# Minibinder design against a Bacillaceae DUF3231 family protein

Target, a DUF3231 family protein from Bacillaceae: MEAHHIRLTSSELGGLWANYIADSMFVCVYKYYLAKVEDEEIKQILEHALDLSQQHVQVVTKIFKEEKHAIPLGFTENDVNVDAPRLFSDEFFLIYTKHMTKGALVTYGAILPHTFRNDIR

Starting minibinder: SRIDEFLQEAAEKKNGPTIINVAADLIADVLADDDIDDEEKEEKLAALFPQLGQAILFLIKSPDDPEAIEQLIEVFEELYREFQ

A model of the two together, with the target as the first chain:
Amino acid sequence: MEAHHIRLTSSELGGLWANYIADSMFVCVYKYYLAKVEDEEIKQILEHALDLSQQHVQVVTKIFKEEKHAIPLGFTENDVNVDAPRLFSDEFFLIYTKHMTKGALVTYGAILPHTFRNDIR
Amino acid sequence: SRIDEFLQEAAEKKNGPTIINVAADLIADVLADDDIDDEEKEEKLAALFPQLGQAILFLIKSPDDPEAIEQLIEVFEELYREFQ
Repeated sequence: MEAHHIRLTSSELGGLWANYIADSMFVCVYKYYLAKVEDEEIKQILEHALDLSQQHVQVVTKIFKEEKHAIPLGFTENDVNVDAPRLFSDEFFLIYTKHMTKGALVTYGAILPHTFRNDIR
Repeated sequence: SRIDEFLQEAAEKKNGPTIINVAADLIADVLADDDIDDEEKEEKLAALFPQLGQAILFLIKSPDDPEAIEQLIEVFEELYREFQ
């Protein structure tokens, strides 16, 4: 039956696992940035980056459920203190986010076939 | 070197958050430099930016922990060296 031929390899699952951990971390980082950012244009870019990382976590969670793979804990609300003092400029928030979102898109494109691209939009 | 001079000056200051802000601004200036090719920036940063994210989360959760401050400064130090 061709239905079960669509299953991912162990190497692809390992890559998705690593990306899940990283995106869960970025969710925490972007939440802290959004609690501190003052520039409205940079805030919008950070909101988009947060939304993208949350979508990646949800997509990988769905794939792990379909593959009957355990879902990693990852980074959670307990790993971030959004009430911490402002340590970085808005320009730093923007530049960090720019480079990390570019890297995440390349990594997911290398691991997931066309289905993953459709899910991310 | 300019990195060594910066680190010596930062170590002489009494305020860890101030030191971190100055280091972050210096790195942001390098990364915002349009004369440096974006592909070169990505290549040099690929391994370090995840480490920076983890160091940031550790620091904001434990802001008085000397280990958290040291870890963040070490990541900034390496980032700065990549562009010298």

All structures and binding outcomes here come from computational prediction, and none is measured.

## The target's V29 patch and the binder's flanking helices

The first variant is L57->R, in binder helix 4, where leucine rests against target C28, V29, F75 and V80. Predicted binding is unchanged, and the starting design remains the incumbent. Arginine keeps F75, reaches M25 and hydrogen-bonds to the D79 backbone, which may offset the lost hydrophobic packing.

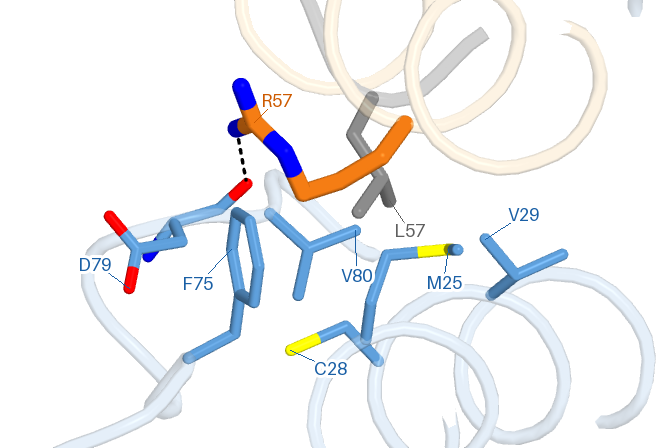
L57->R near target C28, V29, F75 and D79, with the old side chain gray, the new one orange and target residues blue. These views use one predicted model apiece and draw its polar contacts as dashes; the discussion ignores those that don't recur across predictions.

A32->L changes a binder loop residue with no consistent target contact. The variant ranks level with the incumbent and is set aside. Leucine reaches target I95, but this peripheral contact apparently adds little.

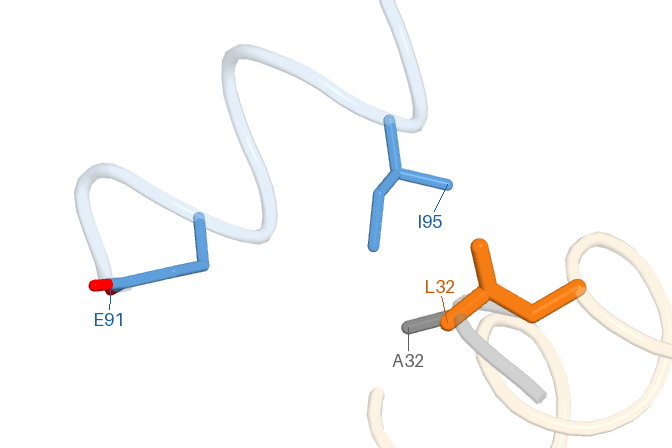
A32->L near target E91 and I95.

L72->H, in binder helix 5, replaces a leucine that grazes target F88. Predicted binding is reduced, and no reliable pose emerges. So light a contact hardly explains the loss; polar histidine may instead disturb the binder's own packing.

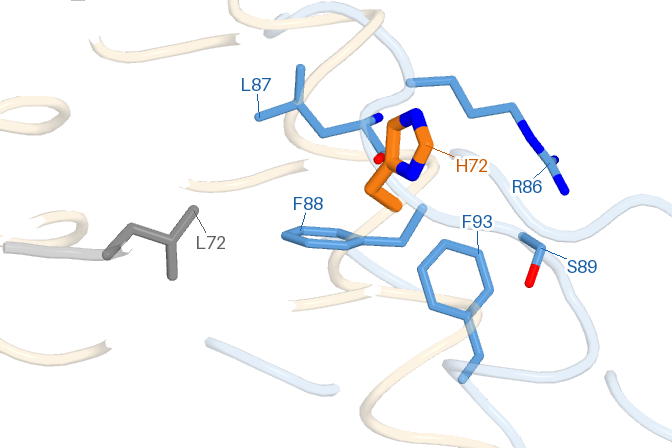
L72->H laid onto the earlier pose, near target L87, F88 and F93.

In A28->L + K61->I, the alanine lightly touches target I95, while the lysine lies against D79 and hydrogen-bonds to the N78 backbone. The pair ranks lower, with no dependable placement on the target. Isoleucine cannot make lysine's side-chain hydrogen bond and leucine adds bulk, so either could be responsible.

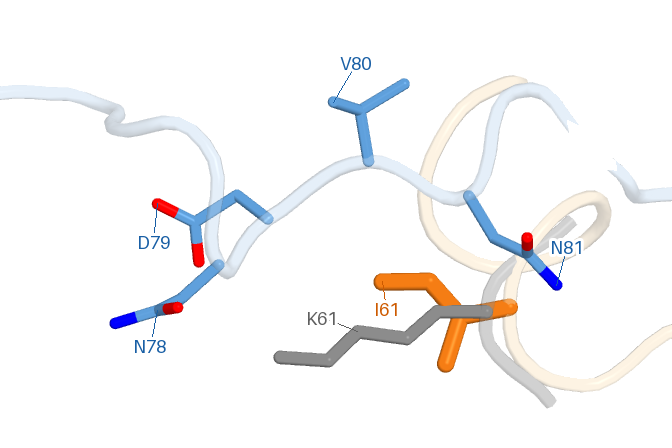
K61->I near target N78, D79, V80 and N81.

## The loop around target N81

I60->S alters a helix 4 residue that contacts target Y32 and A84 and forms a backbone hydrogen bond with N81. Predicted affinity holds steady, and the incumbent stays. Serine adds a hydrogen bond to the N81 backbone but gives up Y32 and A84, plausibly an even trade.

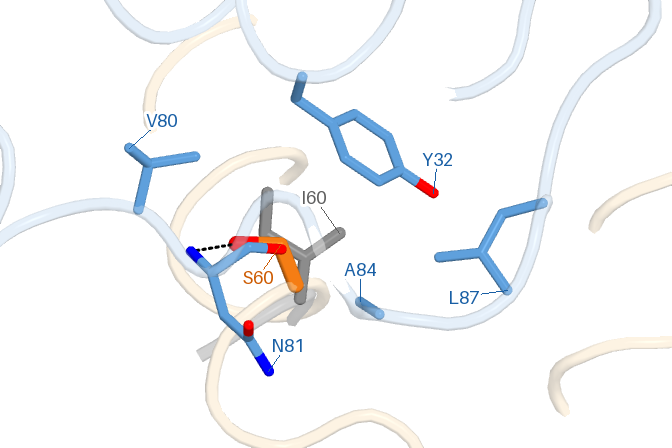
I60->S near target Y32, N81 and A84.

I60->T replaces the same isoleucine. Predicted binding is improved, and this variant becomes the incumbent. Threonine makes the same hydrogen bonds as serine while keeping target Y32 and A84. Its hydroxyl and methyl groups probably suit a site that combines exposed backbone with nonpolar side chains.

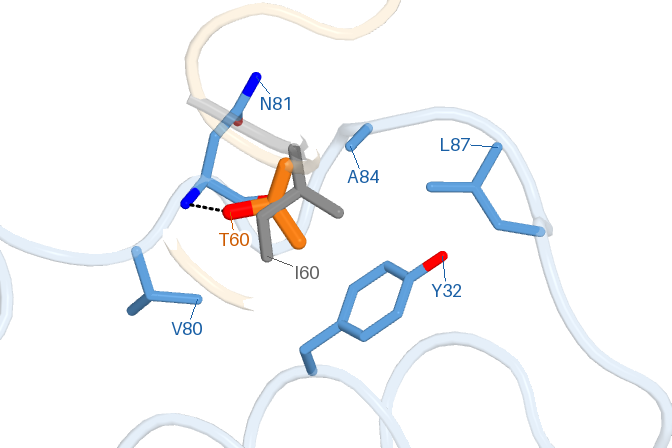
I60->T near target Y32, N81 and A84.

## The target's aromatic face

A28->V enlarges a helix 3 alanine that brushes target F92 and I95. The ranking is about the same, so alanine stays. Valine settles against E91 and F92, but binder L31 loses its backbone hydrogen bond to target H99, and the changes may cancel.

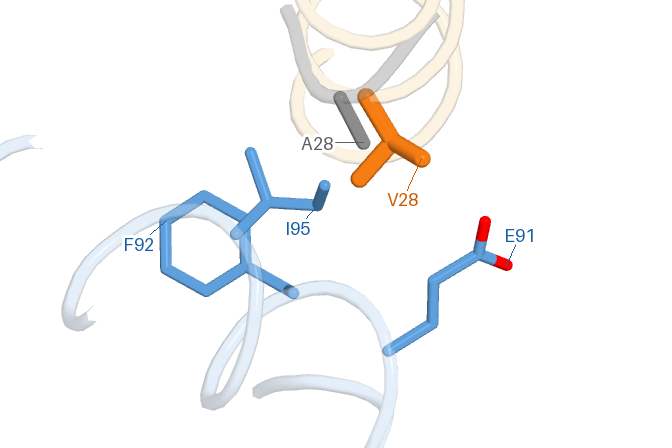
A28->V near target E91, F92 and I95.

P50->K replaces a helix 4 proline in marginal contact with target M25. Predicted binding is unchanged, and the mutation is not kept. Lysine reaches target A22, while elsewhere the binder gains contacts with Y96 and loses some with H99 and K102, apparently without net benefit.

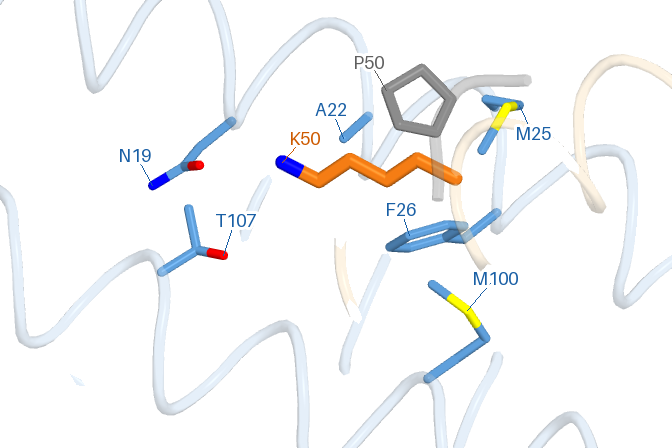
P50->K near target A22, M25 and F26.

L45->I + F76->Y changes a leucine against target H99 and a phenylalanine against F88 and F92. This variant is predicted to bind more weakly. The pose shifts: I45 has no stable contact, Y76 lies against F92 and Y96, and binder I20 and A24 leave target F88. Losing that hydrophobic cover is a likely cost, though neither mutation is tested alone.

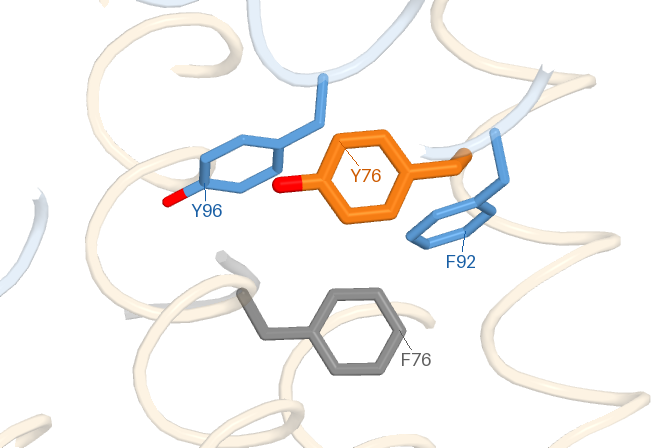
F76->Y near target F92 and Y96, with the old binder laid onto the new pose.

L57->F returns to the leucine on target C28, V29, F75 and V80. Predicted binding is much weaker, and the binder finds no convincing pose. Since flexible arginine is tolerated here, the rigid ring probably has the wrong shape for the patch.

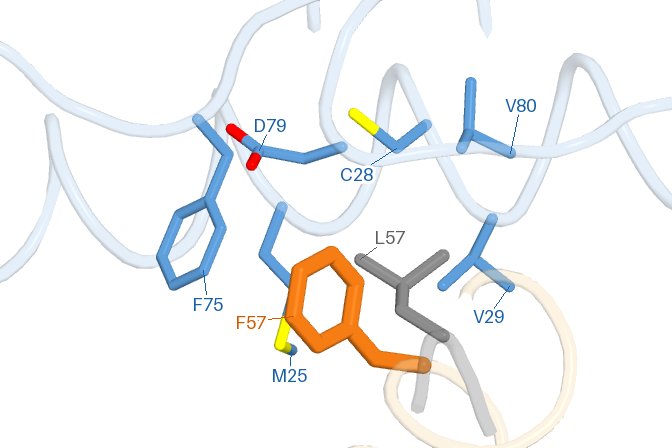
L57->F near target C28, V29, F75 and V80.

G53->M adds a side chain where helix 4 skims target M25, V29 and Y96. The variant ranks lower. Methionine contacts all of these residues, yet binder L31 and E42 lose their hydrogen bonds to target H99. The added bulk may keep the helix from seating closely.

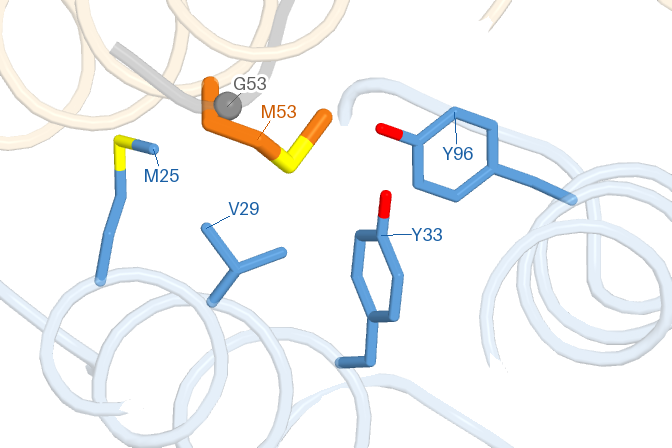
G53->M near target M25, V29 and Y96.

## The target helix from Y96 to K102

In E42->R + F49->L, the glutamate hydrogen-bonds to target H99 and touches K102, and the phenylalanine contacts F26 and M100. The pair is expected to enhance affinity and becomes the incumbent. R42 makes no lasting contact, while L49 sits against Y96, H99 and M100. Backbone hydrogen bonds link binder L49 and G53 to Y96, and binder D25 gains a hydrogen bond to target S89. Leucine may let the helix sit better, but the credit belongs to the pair.

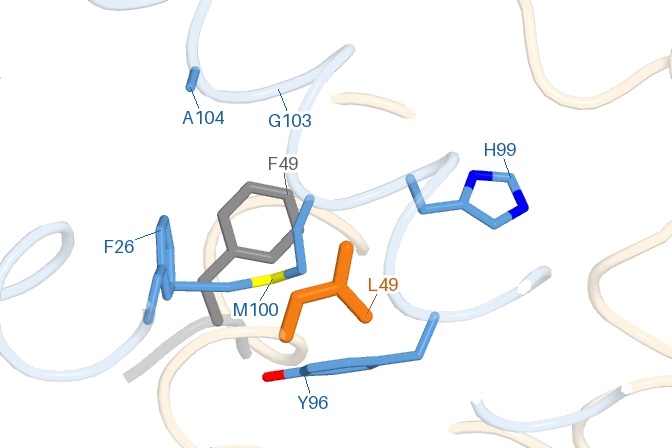
F49->L near target F26, Y96, H99 and M100.

L31->I changes the helix 3 leucine that shares a backbone hydrogen bond with target H99. Predicted binding is weaker. Isoleucine holds no steady contact, and the binder moves, pulling I20 off target F88 and A24 off F88 and F92. Branching close to the backbone may disturb how helix 3 packs.

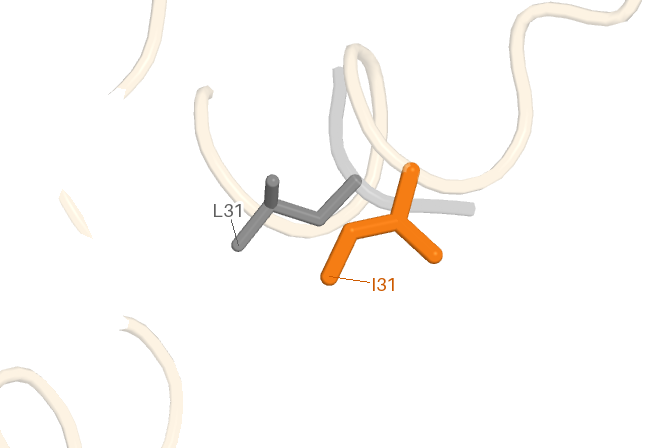
L31->I with the old binder laid onto the new pose and no target residue close enough to draw.

L52->A trims a helix 4 leucine lying against target Y96. The variant is predicted to bind more tightly and takes over as incumbent. Alanine only grazes Y96, but binder P50 now meets target F26 and M100, and binder I56 meets Y32. Removing bulk probably lets the helix settle closer.

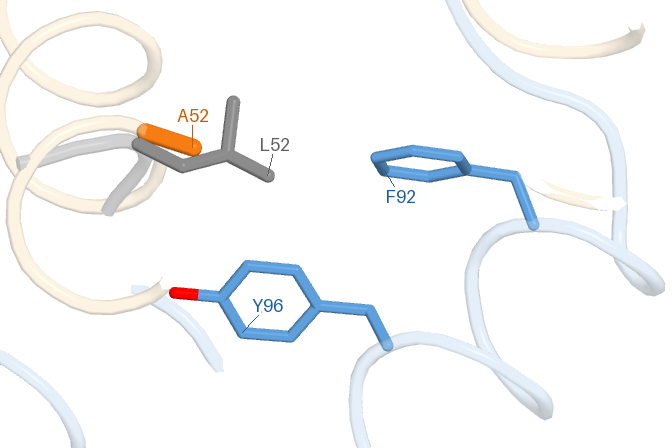
L52->A near target F92 and Y96.

## Binder helix 4 and the loop before it

Q54->P replaces a glutamine resting on target F75. It ranks far lower. Proline touches M25 and F75, but the pose changes and binder I20 and A24 again lose target F88. Proline lacks a backbone amide hydrogen and likely distorts the helix at this point.

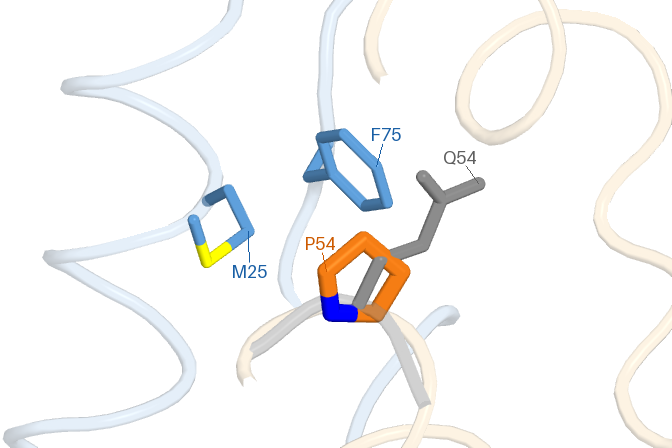
Q54->P near target M25 and F75.

D34->K reverses the charge of a loop residue with no regular target contact. Predicted binding is unchanged, and the incumbent stands. Lysine only brushes target H99, so it probably remains mostly in solvent.

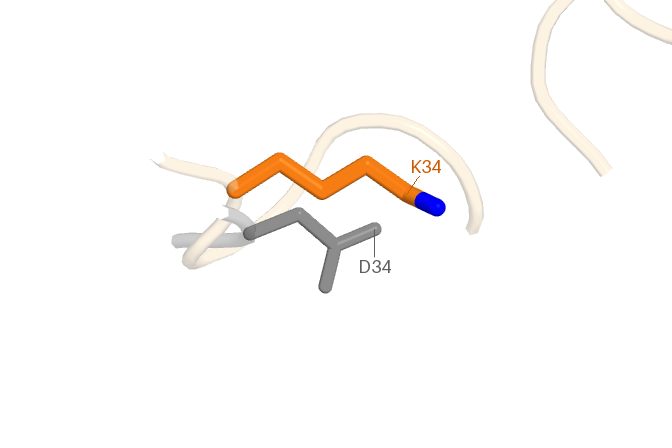
D34->K with no target residue close enough to draw.

D37->E + L57->K alters a loop aspartate that forms a salt bridge with target K102, along with the leucine on M25, C28, V29, F75 and V80. The pair is expected to reduce affinity sharply, and no reliable pose results. Lysine may fit the patch poorly, or glutamate may misplace the salt bridge. Arginine's earlier tolerance at 57 argues against blaming charge alone.

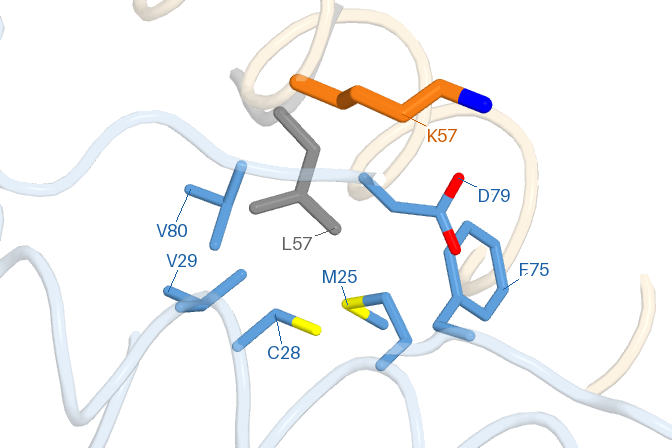
L57->K near target M25, C28, V29, F75 and V80.

L49->F + K61->M changes the leucine on target Y96, H99 and M100, and the lysine that touches D79 and V80 and hydrogen-bonds to the N78 backbone. Predicted binding is greatly reduced. F49 keeps leucine's contacts, while M61 lies along D79, V80 and N81 without the hydrogen bond. That missing bond or the returning ring's bulk could explain the loss.

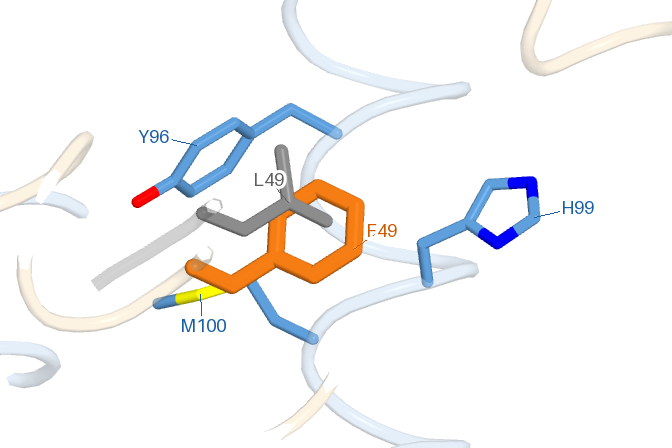
L49->F near target Y96, H99 and M100.

P50->L replaces the proline now against target F26 and M100. The variant ranks alongside the incumbent and is not adopted. Leucine keeps F26 and trades M100 for A22 and M25. Together with the lysine result, this suggests a permissive position.

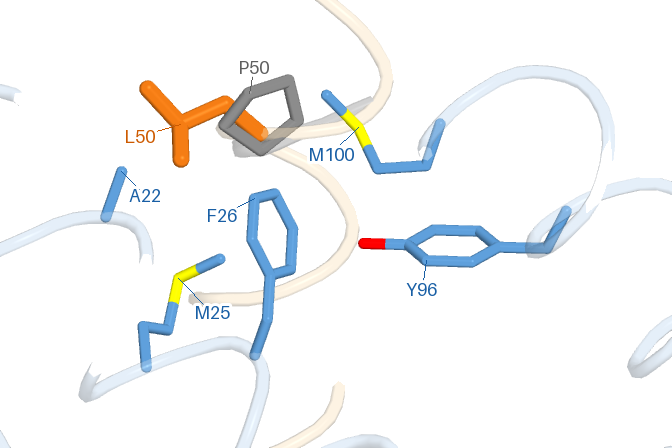
P50->L near target A22, M25, F26 and M100.

## The complete interface

The best design carries E42->R + F49->L + L52->A + I60->T. It ranks far higher than the starting design, and its interface is predicted with confidence.

Final minibinder: SRIDEFLQEAAEKKNGPTIINVAADLIADVLADDDIDDEEKREKLAALLPQAGQAILFLTKSPDDPEAIEQLIEVFEELYREFQ

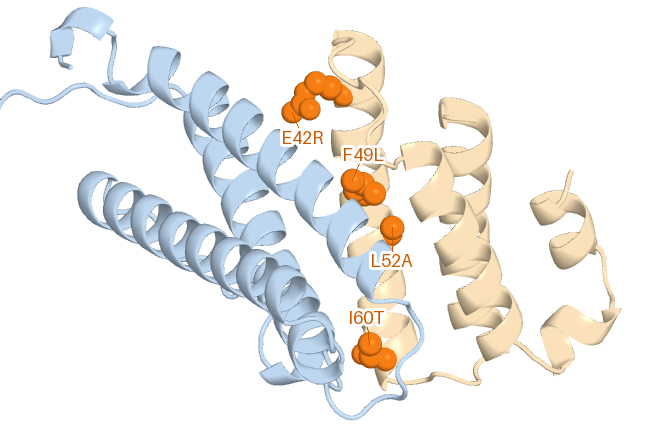
The final complex, with the target pale blue, the binder pale orange and side chains that differ from the start as orange spheres.

The predictions favor a binder whose helix 4 lies close along the target. Small residues at binder positions 52 and 53 suit the surface around target Y96, and leucine at 49, introduced together with R42, covers Y96, H99 and M100. Leucine at 57 fits the target patch of M25, C28, V29, F75 and V80, although arginine is tolerated. Threonine at 60 supplies both packing and hydrogen bonding near target N81.

Around this core, the favored designs keep hydrophobic binder residues I20, A24, L72 and F76 over target F88 and F92, and L31 beside target H99. Binder K61 at the target's N78 backbone and D37 at its K102 are worth retaining, though the evidence comes only from paired mutations. Binder positions 32, 34 and 50 accept the substitutions tried. The predictions disfavor bulk at 52 or 53, an aromatic ring at 57, proline at 54, isoleucine at 31 and histidine at 72.